User: A tyrosine on one strand of the heat-shock protein Hsp20 from Desulfobacterales sits at the center of the site for this 67-residue minibinder.

Target: MFRIAEQKWKPQMDMYETPDEIIIMGEIAGVNKEDLELEISSKAVKVQGNRTQFPRIDNAKYRLAEIQYGKFERILYLPSPIDPEVVSASYTNGFLQVRLAKLKLDKTFKVPITEE

Starting binder: SKFEEVKKLYEEYLKEYEGDEEIVEELKDLFENLETLYYNSPNGDEIAEIFKEYFKEIVEEYKEENQ

Predicted starting complex, target first:
Amino acid sequence: MFRIAEQKWKPQMDMYETPDEIIIMGEIAGVNKEDLELEISSKAVKVQGNRTQFPRIDNAKYRLAEIQYGKFERILYLPSPIDPEVVSASYTNGFLQVRLAKLKLDKTFKVPITEE
Amino acid sequence: SKFEEVKKLYEEYLKEYEGDEEIVEELKDLFENLETLYYNSPNGDEIAEIFKEYFKEIVEEYKEENQ
């Protein structure tokens, strides 16, 4: 064996951006909420956890094995800085939704020019 | 373009760290992240500028861990 065996599978992710938010949707079915971990910074979101394989089926042989089990990790770098204190996350029907508030950017003001 | 500037930096890093599977995988993931955002966003050049710094940060952290 010519490579290190420990690999983490990568959940499929979508990222949406609105004027005020960045929204991440992760497809991570079959995970207990307690086994999901989020780490959020102003620059990135890290999703990690473990998907436990179902109990062994006696006298069964695999014919197709596409489901990934075990540890997973995904790091997504963000297209805009966010406030890591203004975040929410939910996990419903196997989908993780993370909503991230963008940092308020500089406001643009017209500067009046006066004559003296 | 800013994307082509970042792509050049990415390609230089891939060449510099060829054979180191861990950092090469991180660089490829970051570039795929950038590509998706760049082509699906009207402000792609601003995103590329931000990601240029992410590339540098990943490489700098790698160097510090391997000193």

How do they meet?

Expert: Binder helices 2 and 3 surround that residue, Tyr77, with Leu30, Phe51, Tyr54 and Ile58. The binder's Leu37 and Ile47 cover target Pro79, while acidic side chains pair with target Lys10 and Lys43. All structures and binding effects here are computed, not measured. Each variant is compared with the parent, the best design so far.

User: How does E26H with L37M look for binding?

Expert: Poor; predicted binding deteriorates, so the parent stays. Binder Glu26 has no steady partner, and Leu37 rests on target Pro79. The variant cannot be placed reliably, so contacts don't explain the decline.

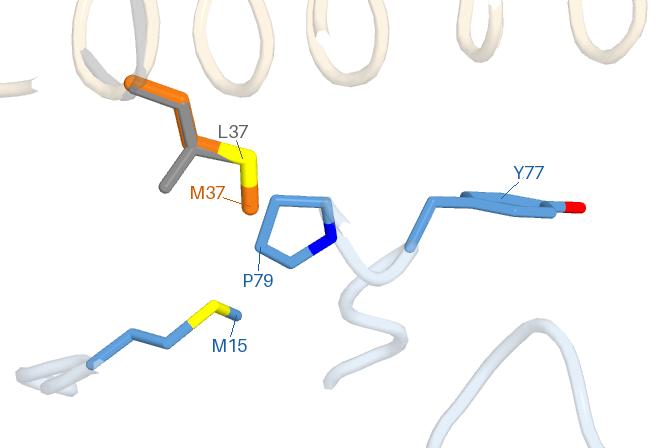
L37M laid onto the parent's pose, with the old side chain gray, the new one orange, and target Met15, Tyr77 and Pro79 blue. These views use one predicted model apiece and draw its polar contacts as dashes; some don't hold up in repeat predictions, and the text doesn't count them.

User: Do N33Q and T36G make a better or a worse binder?

Expert: A far better one by prediction, and both edits carry forward. Binder Asn33 hydrogen-bonds to the backbone of target Tyr77; Gln33 bonds to the backbones of both Ile75 and Tyr77 and lies against Leu76. Binder Asp29 also gains a salt bridge to target Arg74. The longer amide plausibly reaches the strand better, though T36G, without steady contacts before or after, may contribute.

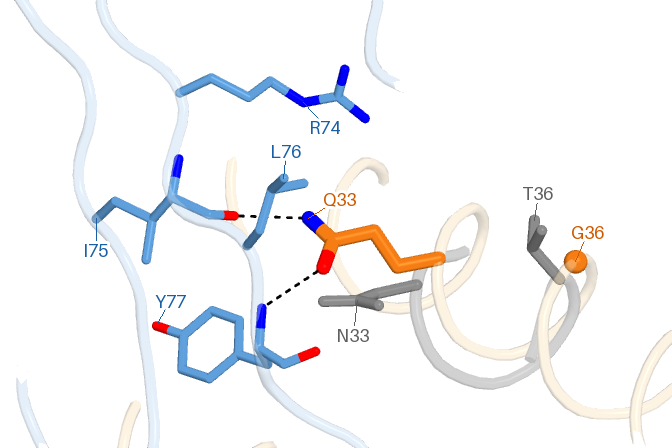
N33Q and T36G with target Arg74, Ile75, Leu76 and Tyr77.

User: What are E25K, E26D, Q33A and Y62R likely to do to binding?

Expert: Diminish it sharply, the prediction says, with no dependable placement. Alanine cannot make binder Gln33's side-chain hydrogen bonds, and Lys25 puts a positive charge where Glu25 pairs with target Lys10. Both probably matter more than replacing binder Glu26 and Tyr62, which only graze the target.

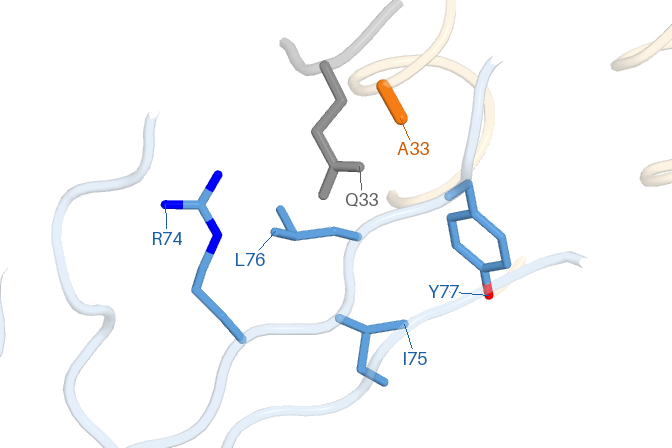
Q33A beside target Arg74 through Tyr77.

User: Is binding impaired by D29Q with E57W?

Expert: Yes, predicted binding is badly impaired, and the pose is uncertain. The edits remove the charges that pair binder Asp29 with target Arg74 and binder Glu57 with target Lys43, which may loosen both helices.

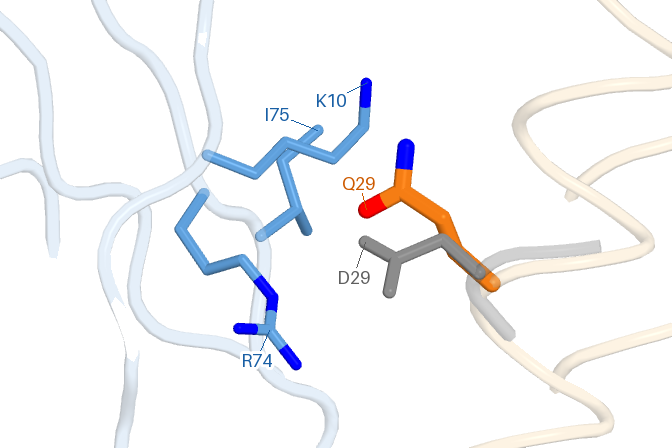
D29Q with target Lys10, Arg74 and Ile75.

User: What happens to binding in the E22M, E25D, L37K variant?

Expert: It is expected to fall steeply, and no clear pose emerges. Met22 gives up binder Glu22's salt bridge to target Arg3, Asp25 shortens the acid facing target Lys10, and Lys37 brings charge to leucine's nonpolar contact with target Pro79. The charge changes are the likelier causes.

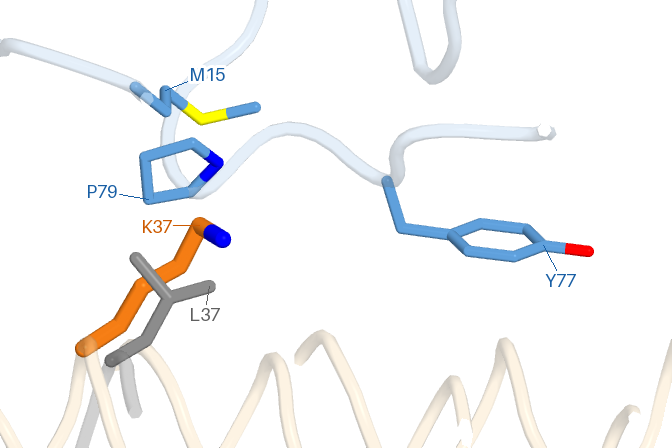
L37K with target Met15, Tyr77 and Pro79.

User: Pick the word for binding with E21V, L30I and I58D: stronger or weaker?

Expert: Much weaker, as modelled. Binder position 21 still has no steady contact, and Ile30 meets target Tyr77 as leucine does. Asp58, however, only brushes the ring that Ile58 presses against, suggesting that a short, charged group is a poor neighbor for it.

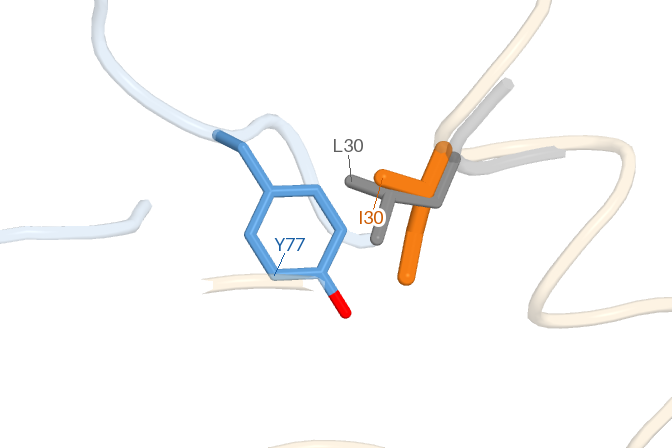
L30I beside target Tyr77.

User: How do E21A, E25D and E26H look for binding?

Expert: Promising: predicted binding improves, and this becomes the parent. Binder His26 hydrogen-bonds to target Tyr77, which Glu26 hardly reaches. Asp25 keeps the salt bridge to target Lys10, and position 21 remains unengaged. The new bond may explain the gain, but E26H also appears in an earlier losing variant, so context seems to matter.

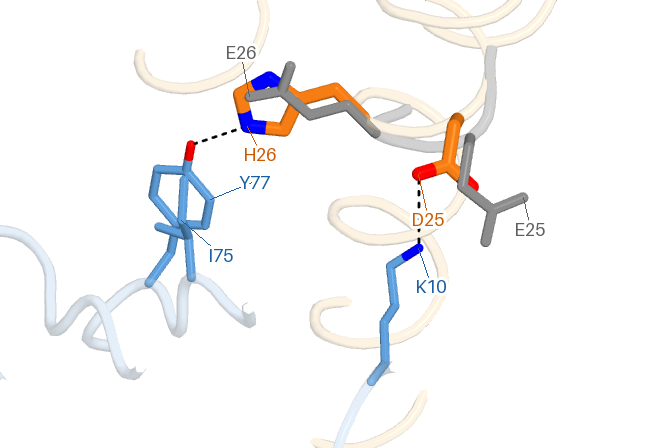
E26H and E25D with target Lys10, Ile75 and Tyr77.

User: Is the binder better or worse with E22Y and N43D?

Expert: Far worse, by prediction. Binder Tyr22 settles against target Arg3 and Ala5, whereas Glu22 has no steady partner in this parent. Binder loop position 43 has none either way. The contacts don't account for the loss.

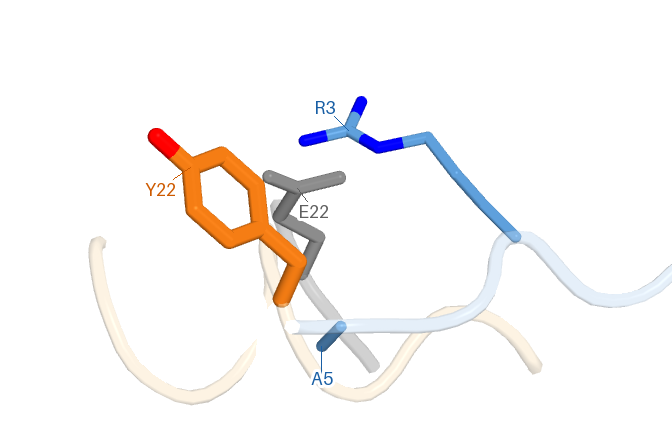
E22Y with target Arg3 and Ala5.

User: What are E22D, D25E, H26E and I50T likely to do?

Expert: Greatly diminish predicted binding, leaving the pose unresolved. The binder loses His26, which bonds to target Tyr77, and turns polar at position 50, at the fringe of target Leu78 and Pro79. Either could hurt, while positions 22 and 25 keep their charge.

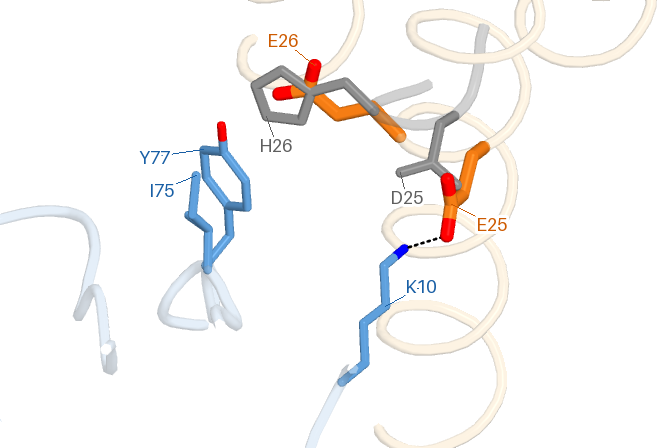
H26E and D25E with target Lys10, Ile75 and Tyr77.

User: Is binding impaired by D29Y, E32R, L37G and E57A?

Expert: Yes, severely in the prediction, which finds no convincing placement. The binder gives up its acids facing target Arg74 and Lys43, plus the leucine covering Pro79, and glycine may also destabilize helix 2. Binder Glu32 only skims target Arg74. No single edit can take the blame.

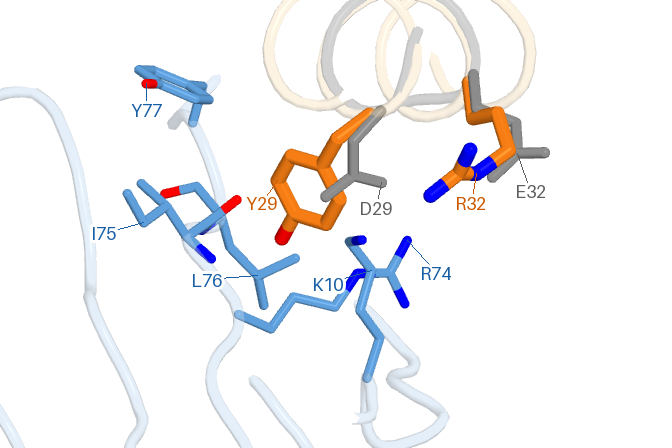
D29Y and E32R laid onto the parent's pose, with target Lys10 and Arg74 through Tyr77.

User: What happens to binding with Q33L and I58M?

Expert: It is predicted to drop a long way, without a trustworthy pose. Leucine lacks the amide that ties binder Gln33 to the target backbone, a plausible cause. Met58 may also fit target Tyr77 less well than isoleucine.

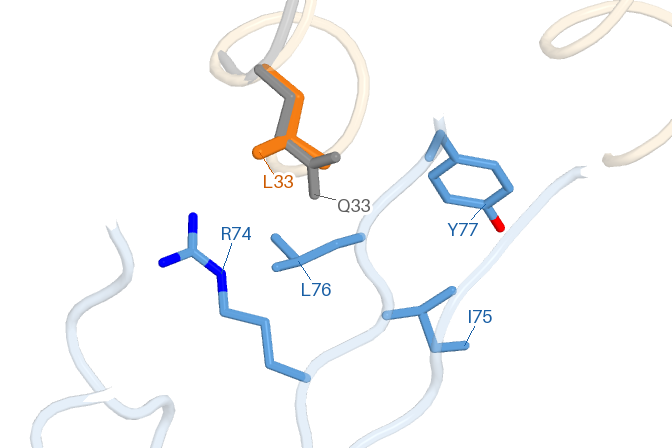
Q33L laid onto the parent's pose, beside target Arg74 through Tyr77.

User: Stronger or weaker with F3Y, E22Y and Y62W?

Expert: Much weaker, as computed. Binder positions 3 and 62 make no steady contact before or after, and Tyr22 merely grazes target Ala5. Binder Asp29 gains packing against target Arg74, but His26 loses its bond to target Tyr77, so the harm may be indirect.

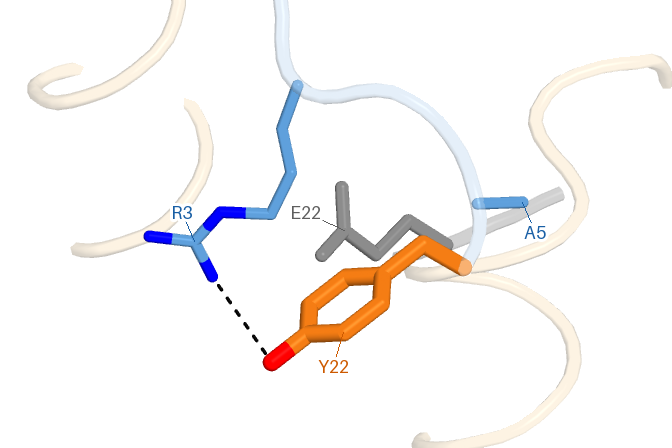
E22Y near target Arg3 and Ala5.

User: How does E32D with Q33I look?

Expert: Very poor; predicted binding deteriorates sharply and the placement is unreliable. Binder Glu32 has only a glancing contact with target Arg74, so suspicion falls on Ile33, whose side chain cannot hydrogen-bond to the target strand.

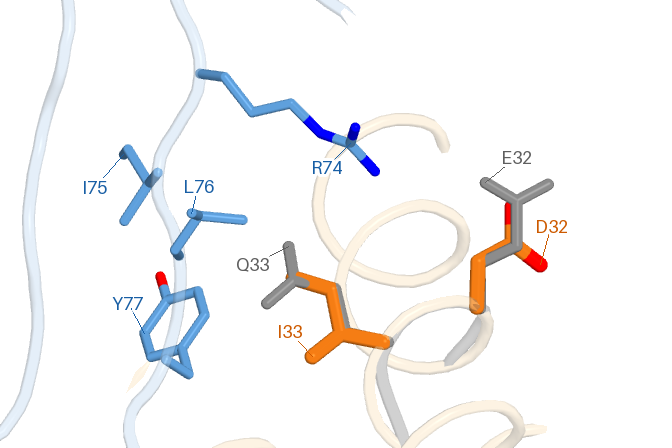
Q33I and E32D laid onto the parent's pose, beside target Arg74 through Tyr77.

User: Do L37V and I58F give a better or a worse binder?

Expert: A far worse one is predicted, with no settled pose. Both edits stay hydrophobic, so shape may be the issue: valine could fall short of target Pro79, which binder Leu37 covers, and phenylalanine could crowd target Tyr77 where Ile58 fits.

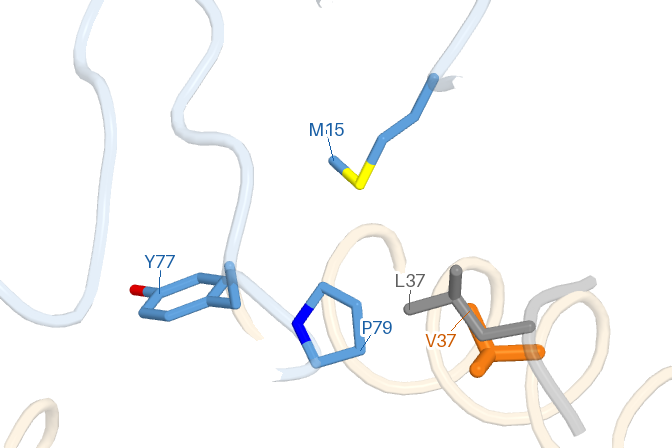
L37V with target Met15, Tyr77 and Pro79.

User: What are A21P, K28E, E32R and G44P likely to do?

Expert: Enhance binding, according to the prediction, and all four carry forward. Binder Pro21 nestles against target Arg3 and Ala5, where alanine has no steady contact. Binder positions 28 and 44 stay unengaged, and Arg32 sits near target Arg74, normally an unfavorable pairing. The added packing may outweigh that repulsion, but no edit is isolated.

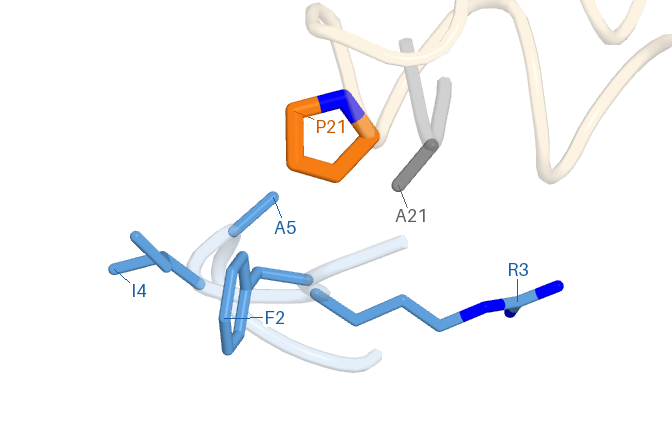
A21P with target Phe2, Arg3, Ile4 and Ala5.

User: Is binding impaired by P21Q, D29E and Y54W?

Expert: Yes, modelled binding suffers greatly, and the pose is in doubt. Binder Tyr54 lies against target Lys43 and Tyr77 and bonds to the Leu78 backbone; bulkier tryptophan, lacking the hydroxyl, may not manage that. Removing binder Pro21 and lengthening the acid facing target Arg74 could also contribute.

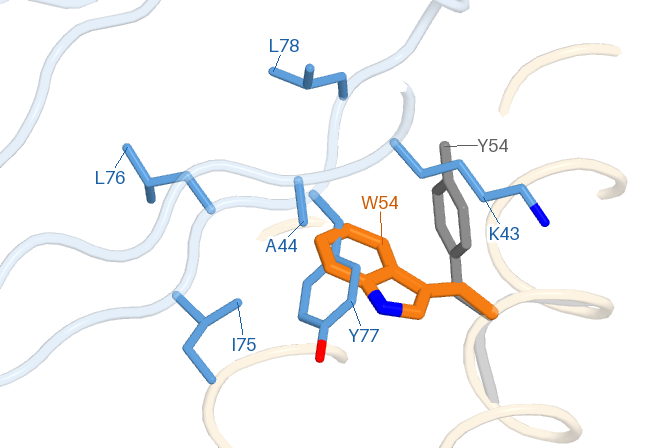
Y54W laid onto the parent's pose, with target residues including Lys43, Tyr77 and Leu78.

User: What happens to binding with L30M and L37M?

Expert: It is predicted to go up, making this the parent. Binder Met30 keeps leucine's contact with target Tyr77. Leu37 by now only skims target Met15, Tyr77 and Pro79, whereas Met37 sits against Met15 and Pro79. Its longer, flexible chain probably suits this nonpolar patch, although pairing it with E26H does not help the starting design.

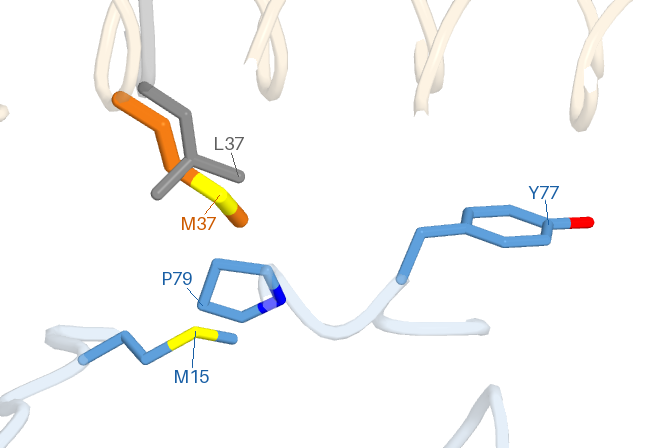
L37M with target Met15, Tyr77 and Pro79.

User: Stronger or weaker with D20E and Y54Q?

Expert: Much weaker, by prediction. Binder Gln54 still meets target Tyr77 but loses tyrosine's contact with Lys43 and its bond to the Leu78 backbone. Binder Ile58 also loses its packing against Tyr77, though Ile50 gains some against target Pro79. Binder loop position 20 stays unengaged, so the missing tyrosine is the likelier cause.

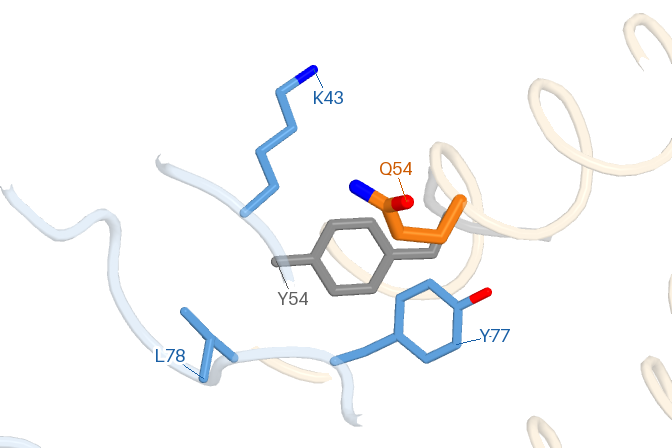
Y54Q with target Lys43, Tyr77 and Leu78.

User: How does E22Q with M30L look?

Expert: Unremarkable, with predicted binding about unchanged, so the parent stays. Binder position 22 has no steady contact either way, and leucine meets target Tyr77 as methionine does. This hints that the gain from the two methionines owes more to Met37.

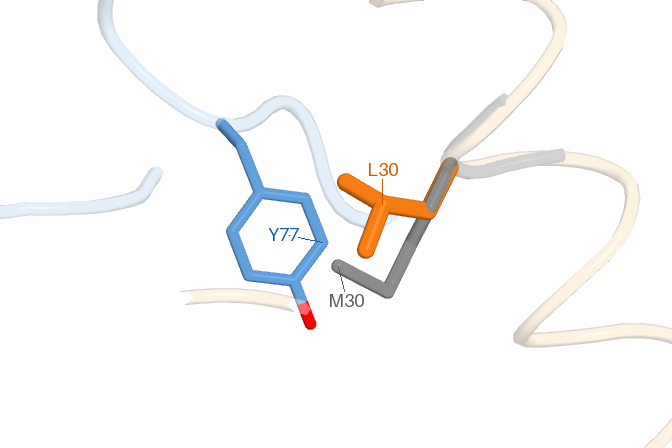
M30L beside target Tyr77.

User: Which design is best overall, and what does this target want?

Expert: The best carries E21P, E25D, E26H, K28E, L30M, E32R, N33Q, T36G, L37M and G44P. It is predicted to bind far better than the start, with a confidently modelled interface.

Final binder: SKFEEVKKLYEEYLKEYEGDPEIVDHLEDMFRQLEGMYYNSPNPDEIAEIFKEYFKEIVEEYKEENQ

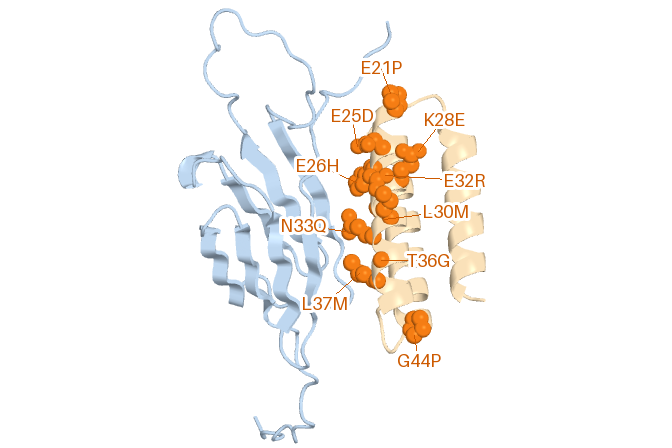
The final complex, with the target pale blue, the binder pale orange and side chains that differ from the start as orange spheres.

The predictions favor a hydrophobic enclosure for target Tyr77, built from binder Met30 or Leu30, Phe51, Tyr54 and Ile58, with His26 adding a hydrogen bond. They favor side chains that bond to the target backbone: Gln33 for Ile75 and Tyr77, and Tyr54 for Leu78. Nonpolar binder Met37 and Ile47 cover target Pro79, with Met37 also reaching Met15. Around this core, binder Asp25, Asp29 and Glu57 pair with target Lys10, Arg74 and Lys43, respectively.

Because the edits come in groups, what to avoid is an inference. The predictions disfavor binders that lose the amide at 33, replace Tyr54 or Ile58, remove those acids, put a small or charged residue at 37, or carry tyrosine at 22.